The target is the ribonuclease VapC from Actinomycetota.

Target sequence: MTRYLLDTNILLYARGGEHPYRDPCRATLLASRDGRLSLEASVEVVQEYAHVLLRRGDDRATILDEVDEVRAMLRLLEFDTDVLTVTTELLWSYADLGVRDAVHAATAIEADIDRVLSTDRVFDLVHEVNRVDPTDPELMPRS

Starting nanobody, numbered sequentially along the chain: QVQLVESGGGLVQPGRSLRLSCAASGYDISEDTMAWYRQAPGKQRELVASILTGHDIYYADSVKGRFTISRDNGKNTVYLQMNSLKPEDTAVYYCNVVDPDYWGQGTQVTVSS

All structures and binding effects described here come from computation rather than experiment.

## Variant 1: Leu52Pro/Asp99Gly

In the starting nanobody, Leu52 in CDR2 grazes target Asn9 and Tyr13, while Asp99 in CDR3 forms salt bridges with target Arg15 and Arg56. The variant is predicted to bind far worse. Gly99 makes only a backbone hydrogen bond to target Gly17, and binder Thr53 and His55 lose their hydrogen bonds to target Asp120 and Arg121. Proline may distort CDR2, though either replacement could be responsible.

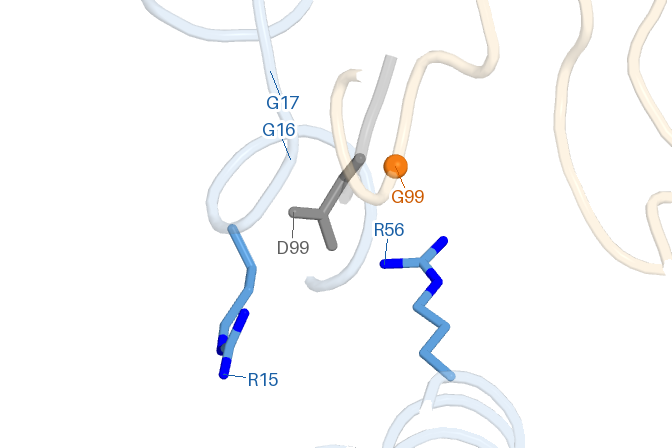
Asp99Gly beside target Arg15, Gly17 and Arg56, with the old residue in gray, the new one in orange and the target in blue. These views use one predicted model apiece and draw its polar contacts as dashes; only those that persist from model to model count as bonds in the text.

## Variant 2: Glu31Asp/Asp99Pro

Glu31 in CDR1 hydrogen-bonds to target His51 and pairs with target Arg55, while Asp99 bridges target Arg15 and Arg56. Replacing both is predicted to be strongly deleterious. No reliable pose emerges, so the effects of the shorter acid and the proline cannot be traced.

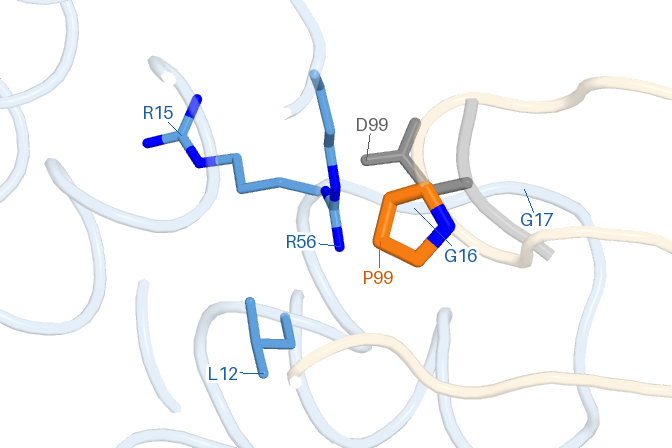
Asp99Pro with target Arg15, Gly16 and Arg56.

## Variant 3: Glu31Val/Tyr58Glu

Binder Glu31 engages target His51 and Arg55, and Tyr58 in CDR2 rests on target His19, Pro20 and Tyr21. This variant comes out behind in the prediction. Val31 still touches Arg55 but cannot pair with it, while Glu58 gains a hydrogen bond to Tyr21 and a salt bridge to target Arg121. The new bonds apparently do not make up for the lost contacts.

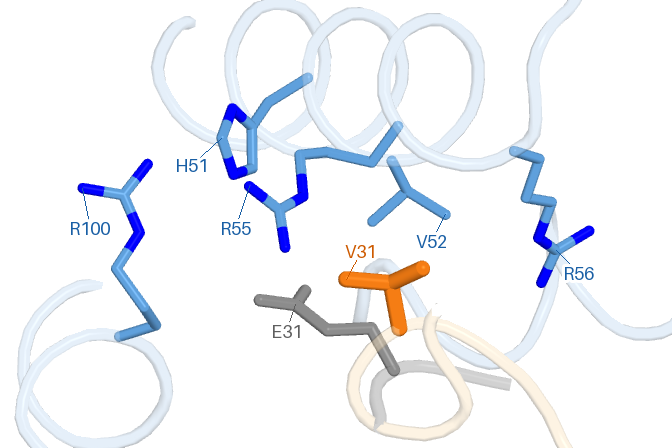
Glu31Val near target His51, Arg55 and Arg56.

## Variant 4: Thr33Ile/Asp99Asn

Thr33 in CDR1 lies against target Tyr13, and Asp99 pairs with target Arg15 and Arg56. The combination is predicted to be beneficial and becomes the current lead. Ile33 reaches target Leu12 as well as Tyr13, and binder Leu52 settles against target Asn9 and Leu12. Asn99 trades the salt bridges for hydrogen bonds to Arg56 and the Arg15 backbone. Fuller hydrophobic packing is a plausible reason, although neither replacement is tested alone.

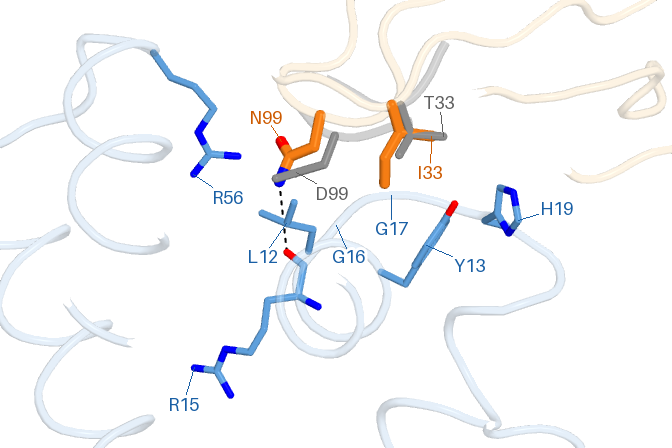
Thr33Ile and Asp99Asn with target Leu12, Tyr13, Arg15 and Arg56.

## Variant 5: His55Leu/Tyr58Ser

In CDR2, His55 contacts target Asp96, Arg121 and Val122, while Tyr58 covers target His19 through Tyr21. The pair is predicted to be neutral and is not carried forward. Leu55 preserves the backbone hydrogen bond to Arg121 and still leans on Arg121 and Val122, whereas Ser58 hardly reaches the target. Neither original ring seems essential.

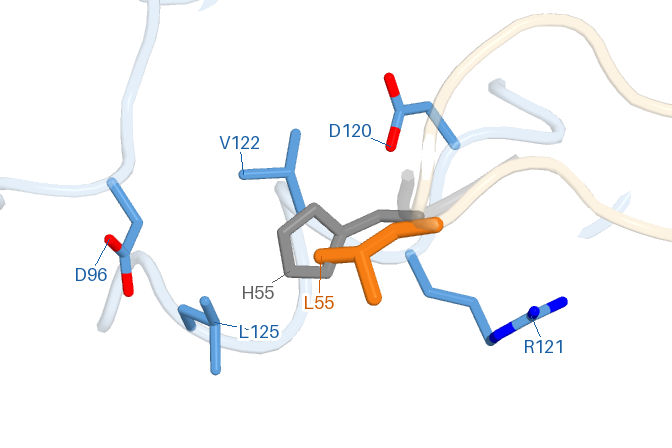
His55Leu beside target Asp96, Arg121 and Val122.

## Variant 6: Asp28Gly/Ser50Tyr

The backbone of Asp28 in CDR1 hydrogen-bonds to target Arg55, and Ser50 in CDR2 bonds to target His19. The prediction puts this variant far behind the current lead, with no dependable placement on the target. Tyrosine may be too large for the space beside His19, or glycine may loosen CDR1.

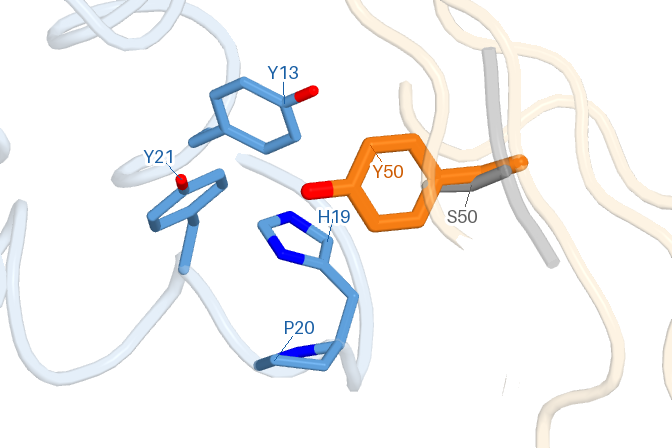
Ser50Tyr with target Tyr13, His19 and Tyr21.

## Variant 7: Asp28Thr/Asn99Pro

Binder Asp28 bonds through its backbone to target Arg55, while Asn99 hydrogen-bonds to target Arg15 and Arg56. Predicted binding is about the same, and the current lead stays. Thr28 retains the backbone bond, and Pro99 nestles against target Val52 and Arg56. Nonpolar contact may substitute for hydrogen bonding here, which suggests that proline alone does not explain variant 2.

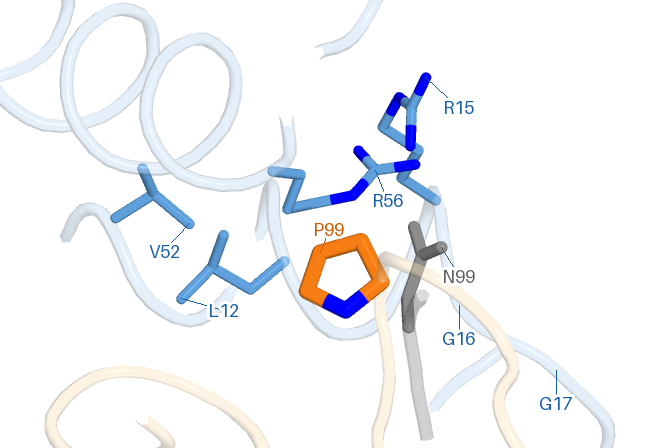
Asn99Pro near target Arg15, Val52 and Arg56.

## Variant 8: Asp56Ala/Tyr58Phe

Asp56 in CDR2 hydrogen-bonds to target Asn9, Tyr13 and Thr119, and Tyr58 lies over target His19 through Tyr21. These replacements are predicted to be highly deleterious, and the pose is uncertain. Phenylalanine removes only a hydroxyl at a position that has accepted serine, so the missing Asp56 carboxylate is the likelier cause.

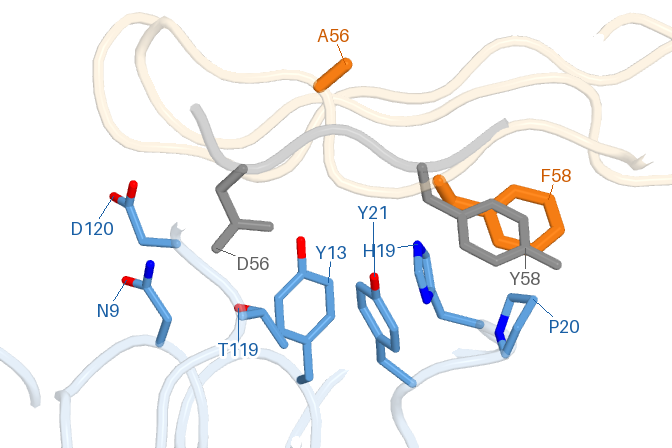
Asp56Ala/Tyr58Phe laid onto the earlier design's pose, with target Asn9, Tyr13, Tyr21 and Thr119.

## Variant 9: Ile33Leu/Leu52Pro

Binder Ile33 sits against target Leu12 and Tyr13, and Leu52 against target Asn9 and Leu12. The variant is predicted to bind much worse, and its contacts cannot be read reliably. Both replacements reshape the same hydrophobic patch. Leu52Pro also appears in variant 1, strengthening the suspicion that CDR2 tolerates proline poorly at this position.

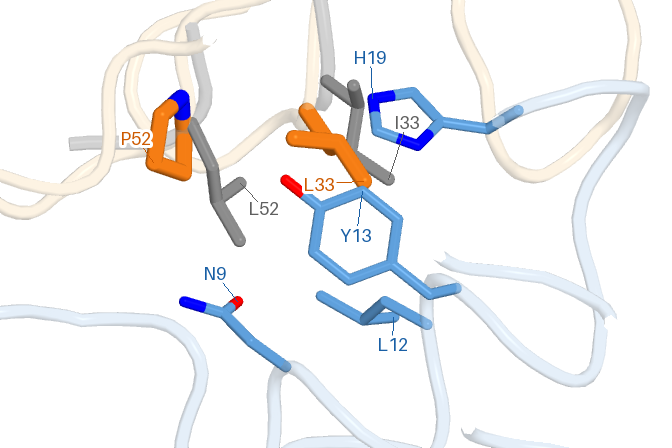
Ile33Leu and Leu52Pro with target Asn9, Leu12 and Tyr13.

## Variant 10: Thr53Asn/Tyr58Arg

In CDR2, Thr53 hydrogen-bonds to target Asp120, and Tyr58 touches target His19, Pro20 and Tyr21. The variant comes out level in the prediction and is set aside. Asn53 keeps the Asp120 bond, and Arg58 lies along Pro20 and Tyr21. Each seems an adequate stand-in, even though binder Asp56 loses its bond to target Asn9.

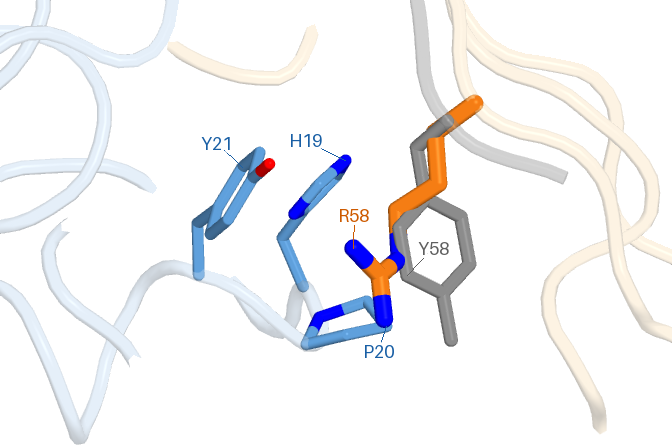
Tyr58Arg beside target His19, Pro20 and Tyr21.

## Variant 11: Asp32Thr/Gly54Pro

Asp32 in CDR1 forms a salt bridge with target Arg55 in the current lead, while Gly54 in CDR2 has no consistent target contact. This variant is predicted to bind better, and both replacements are carried forward. Neither new residue steadily touches the target, so the contacts do not explain the gain. Proline might stiffen CDR2 in a useful shape.

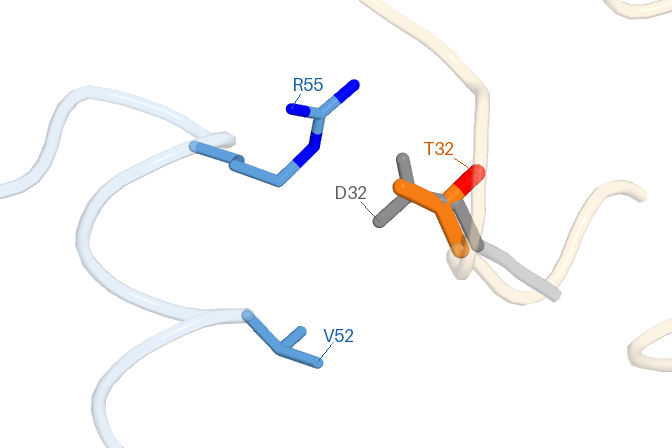
Asp32Thr with target Val52 and Arg55.

## Variant 12: Asp28Gln/Asp56Leu

Binder Asp28 now pairs with target Arg55, and Asp56 bonds to target Asn9, Tyr13 and Thr119. Removing both acids is predicted to be severely deleterious. No trustworthy pose results, but leucine cannot supply the side-chain hydrogen bonds of Asp56, and glutamine cannot form a salt bridge. Either loss may contribute.

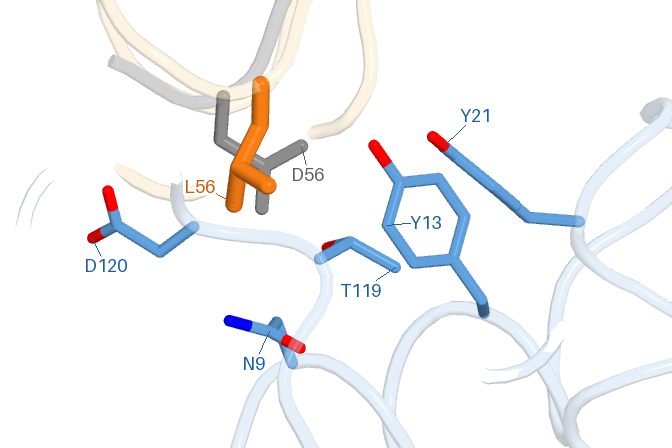
Asp56Leu with target Asn9, Tyr13 and Thr119.

## Variant 13: Ser50Asp/Asp56Tyr

Both CDR2 residues make hydrogen bonds, Ser50 to target His19 and Asp56 to target Asn9, Tyr13 and Thr119. The variant falls far behind in the prediction, and its position on the target is unresolved. Burying a charge at position 50 could be costly, as could forcing a ring into the polar site around position 56.

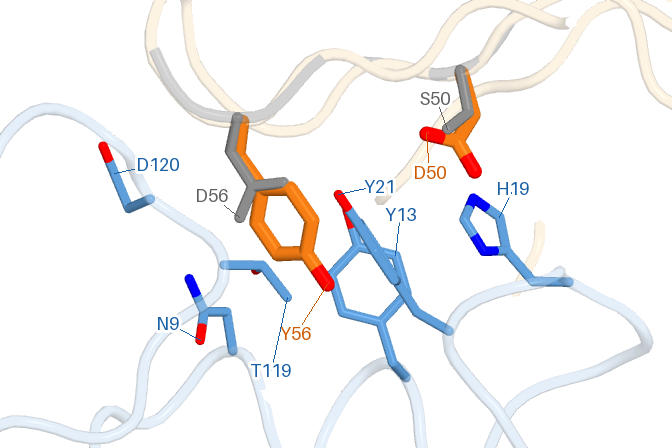
Ser50Asp/Asp56Tyr laid onto the earlier design's pose, with target Asn9, Tyr13, His19 and Thr119.

## Variant 14: Tyr58Leu/Pro100Ile

Binder Tyr58 covers target His19 through Tyr21, and Pro100 in CDR3 leans on target Arg56. The pair comes out ahead in the prediction and becomes the current lead. Leu58 contacts Pro20 and Tyr21, and Ile100 stays against Arg56. Binder Asp28 regains its backbone bond to target Arg55, while Asn99 loses its bond to Arg56. The branched side chains may fit these surfaces better, but their separate contributions are unknown.

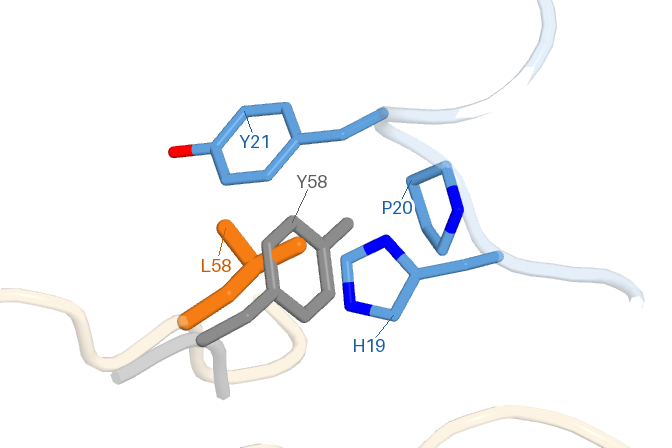
Tyr58Leu beside target His19, Pro20 and Tyr21.

## Variant 15: Ser50Pro/Val98Tyr

Binder Ser50 hydrogen-bonds to target His19, while Val98 in CDR3 touches that histidine and shares a backbone hydrogen bond with target Gly17. Predicted binding is far worse. Pro50 contacts His19 without bonding to it, and Tyr98 spreads over target Tyr13, Gly16, Gly17 and His19, bonding to the Tyr13 and Gly17 backbones. The lost serine bond, or strain from either replacement, may outweigh the broader contact.

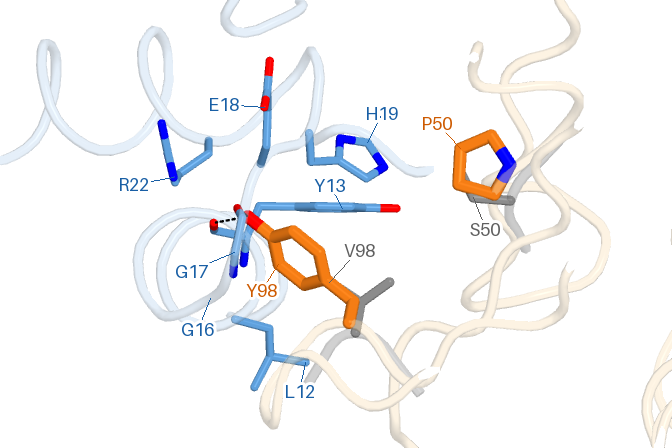
Ser50Pro and Val98Tyr with target Tyr13, Gly17 and His19.

## Variant 16: Thr53Arg/Asn99Glu

Binder Thr53 bonds to target Asp120, and Asn99 now only brushes target Gly16, Val52 and Arg56. The replacements are predicted to be neutral and are not kept. Arg53 pairs with target Asp101 but approaches the like charge of target Arg100. Glu99 forms a salt bridge with target Arg55 as binder Asp28 loses its own. These gains and losses plausibly cancel.

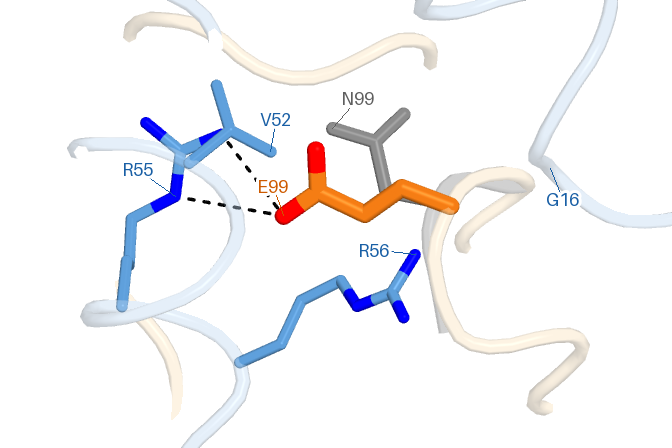
Asn99Glu near target Arg55 and Arg56.

## Variant 17: Leu52Val/Asp56Ile

In CDR2, Leu52 rests on target Asn9 and Leu12, and Asp56 bonds to target Asn9, Tyr13 and Thr119. The variant is predicted to bind far worse. The nanobody shifts, bringing Val52 to target Met73 and Ile56 to target Arg15, while binder Thr53 and His55 lose their hydrogen bonds. The original pair probably helps hold CDR2 in register.

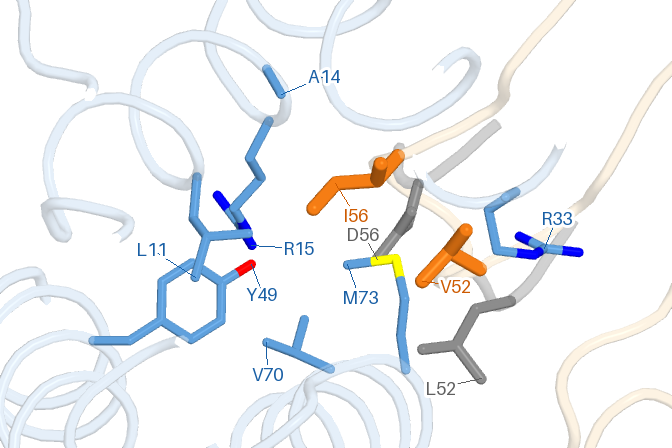
Leu52Val/Asp56Ile with the old binder laid onto the new pose, near target Arg15 and Met73.

## Variant 18: Tyr27Phe/Asp56Ala

Tyr27 in CDR1 skims target Arg55 and Arg56, while binder Asp56 bonds to target Asn9, Tyr13 and Thr119, close to target Asp120. This combination is predicted to be deleterious. Phe27 remains peripheral, and Ala56 touches only Asp120. Losing the hydrogen bonds seems to cost more than is gained by removing a charge beside another acid.

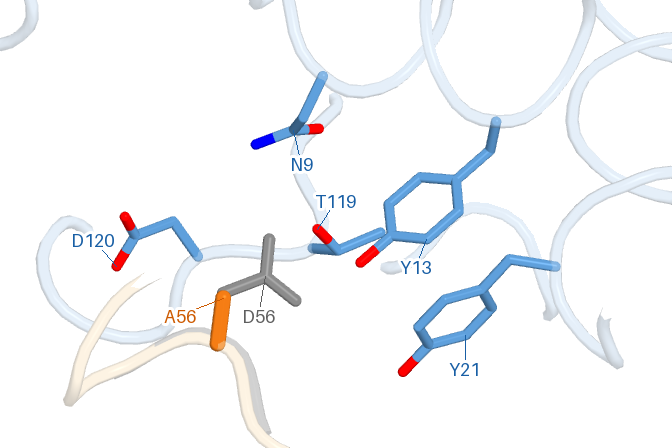
Asp56Ala with target Asn9, Tyr13, Thr119 and Asp120.

## The final design

The best design is variant 14, which carries Asp32Thr/Thr33Ile/Gly54Pro/Tyr58Leu/Asp99Asn/Pro100Ile. It is predicted to bind far better than the starting nanobody, and its interface is modelled with confidence.

Final sequence: QVQLVESGGGLVQPGRSLRLSCAASGYDISETIMAWYRQAPGKQRELVASILTPHDILYADSVKGRFTISRDNGKNTVYLQMNSLKPEDTAVYYCNVVNIDYWGQGTQVTVSS

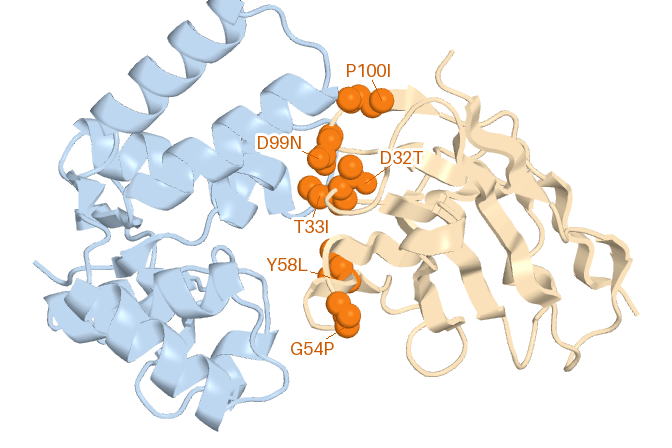
The whole final complex, with the target in pale blue, the binder in pale orange and the side chains that differ from the start as orange spheres.

## What the predictions favor

Because replacements come in pairs, preferences at single positions are inferences. The clearest is for aspartate at binder position 56, bonding to target Asn9, Tyr13 and Thr119 despite the nearby target Asp120. The predictions also favor a small hydrogen-bonding serine at position 50, facing target His19.

Around these polar contacts, they favor aliphatic binder side chains: Ile33 and Leu52 on the target helix bearing Leu12, Leu58 on target Pro20 and Tyr21, and Ile100 on target Arg56. Binder Val98 and framework Tyr37 and Leu47 hold the target loop from Gly17 to Pro20, while the acids Asp28 and Glu31 meet target Arg55. Binder Thr32 and Pro54 are favored together without steady target contact.

Binder positions 53, 55, 58 and 99 accept varied chemistry, and new salt bridges from 53, 58 or 99 bring no predicted gain in the pairs tried. The predictions argue against alanine or bulky hydrophobic residues at 56, tyrosine, aspartate or proline at 50, and proline at 52. On thinner evidence, they also discourage replacing Glu31 or enlarging Val98.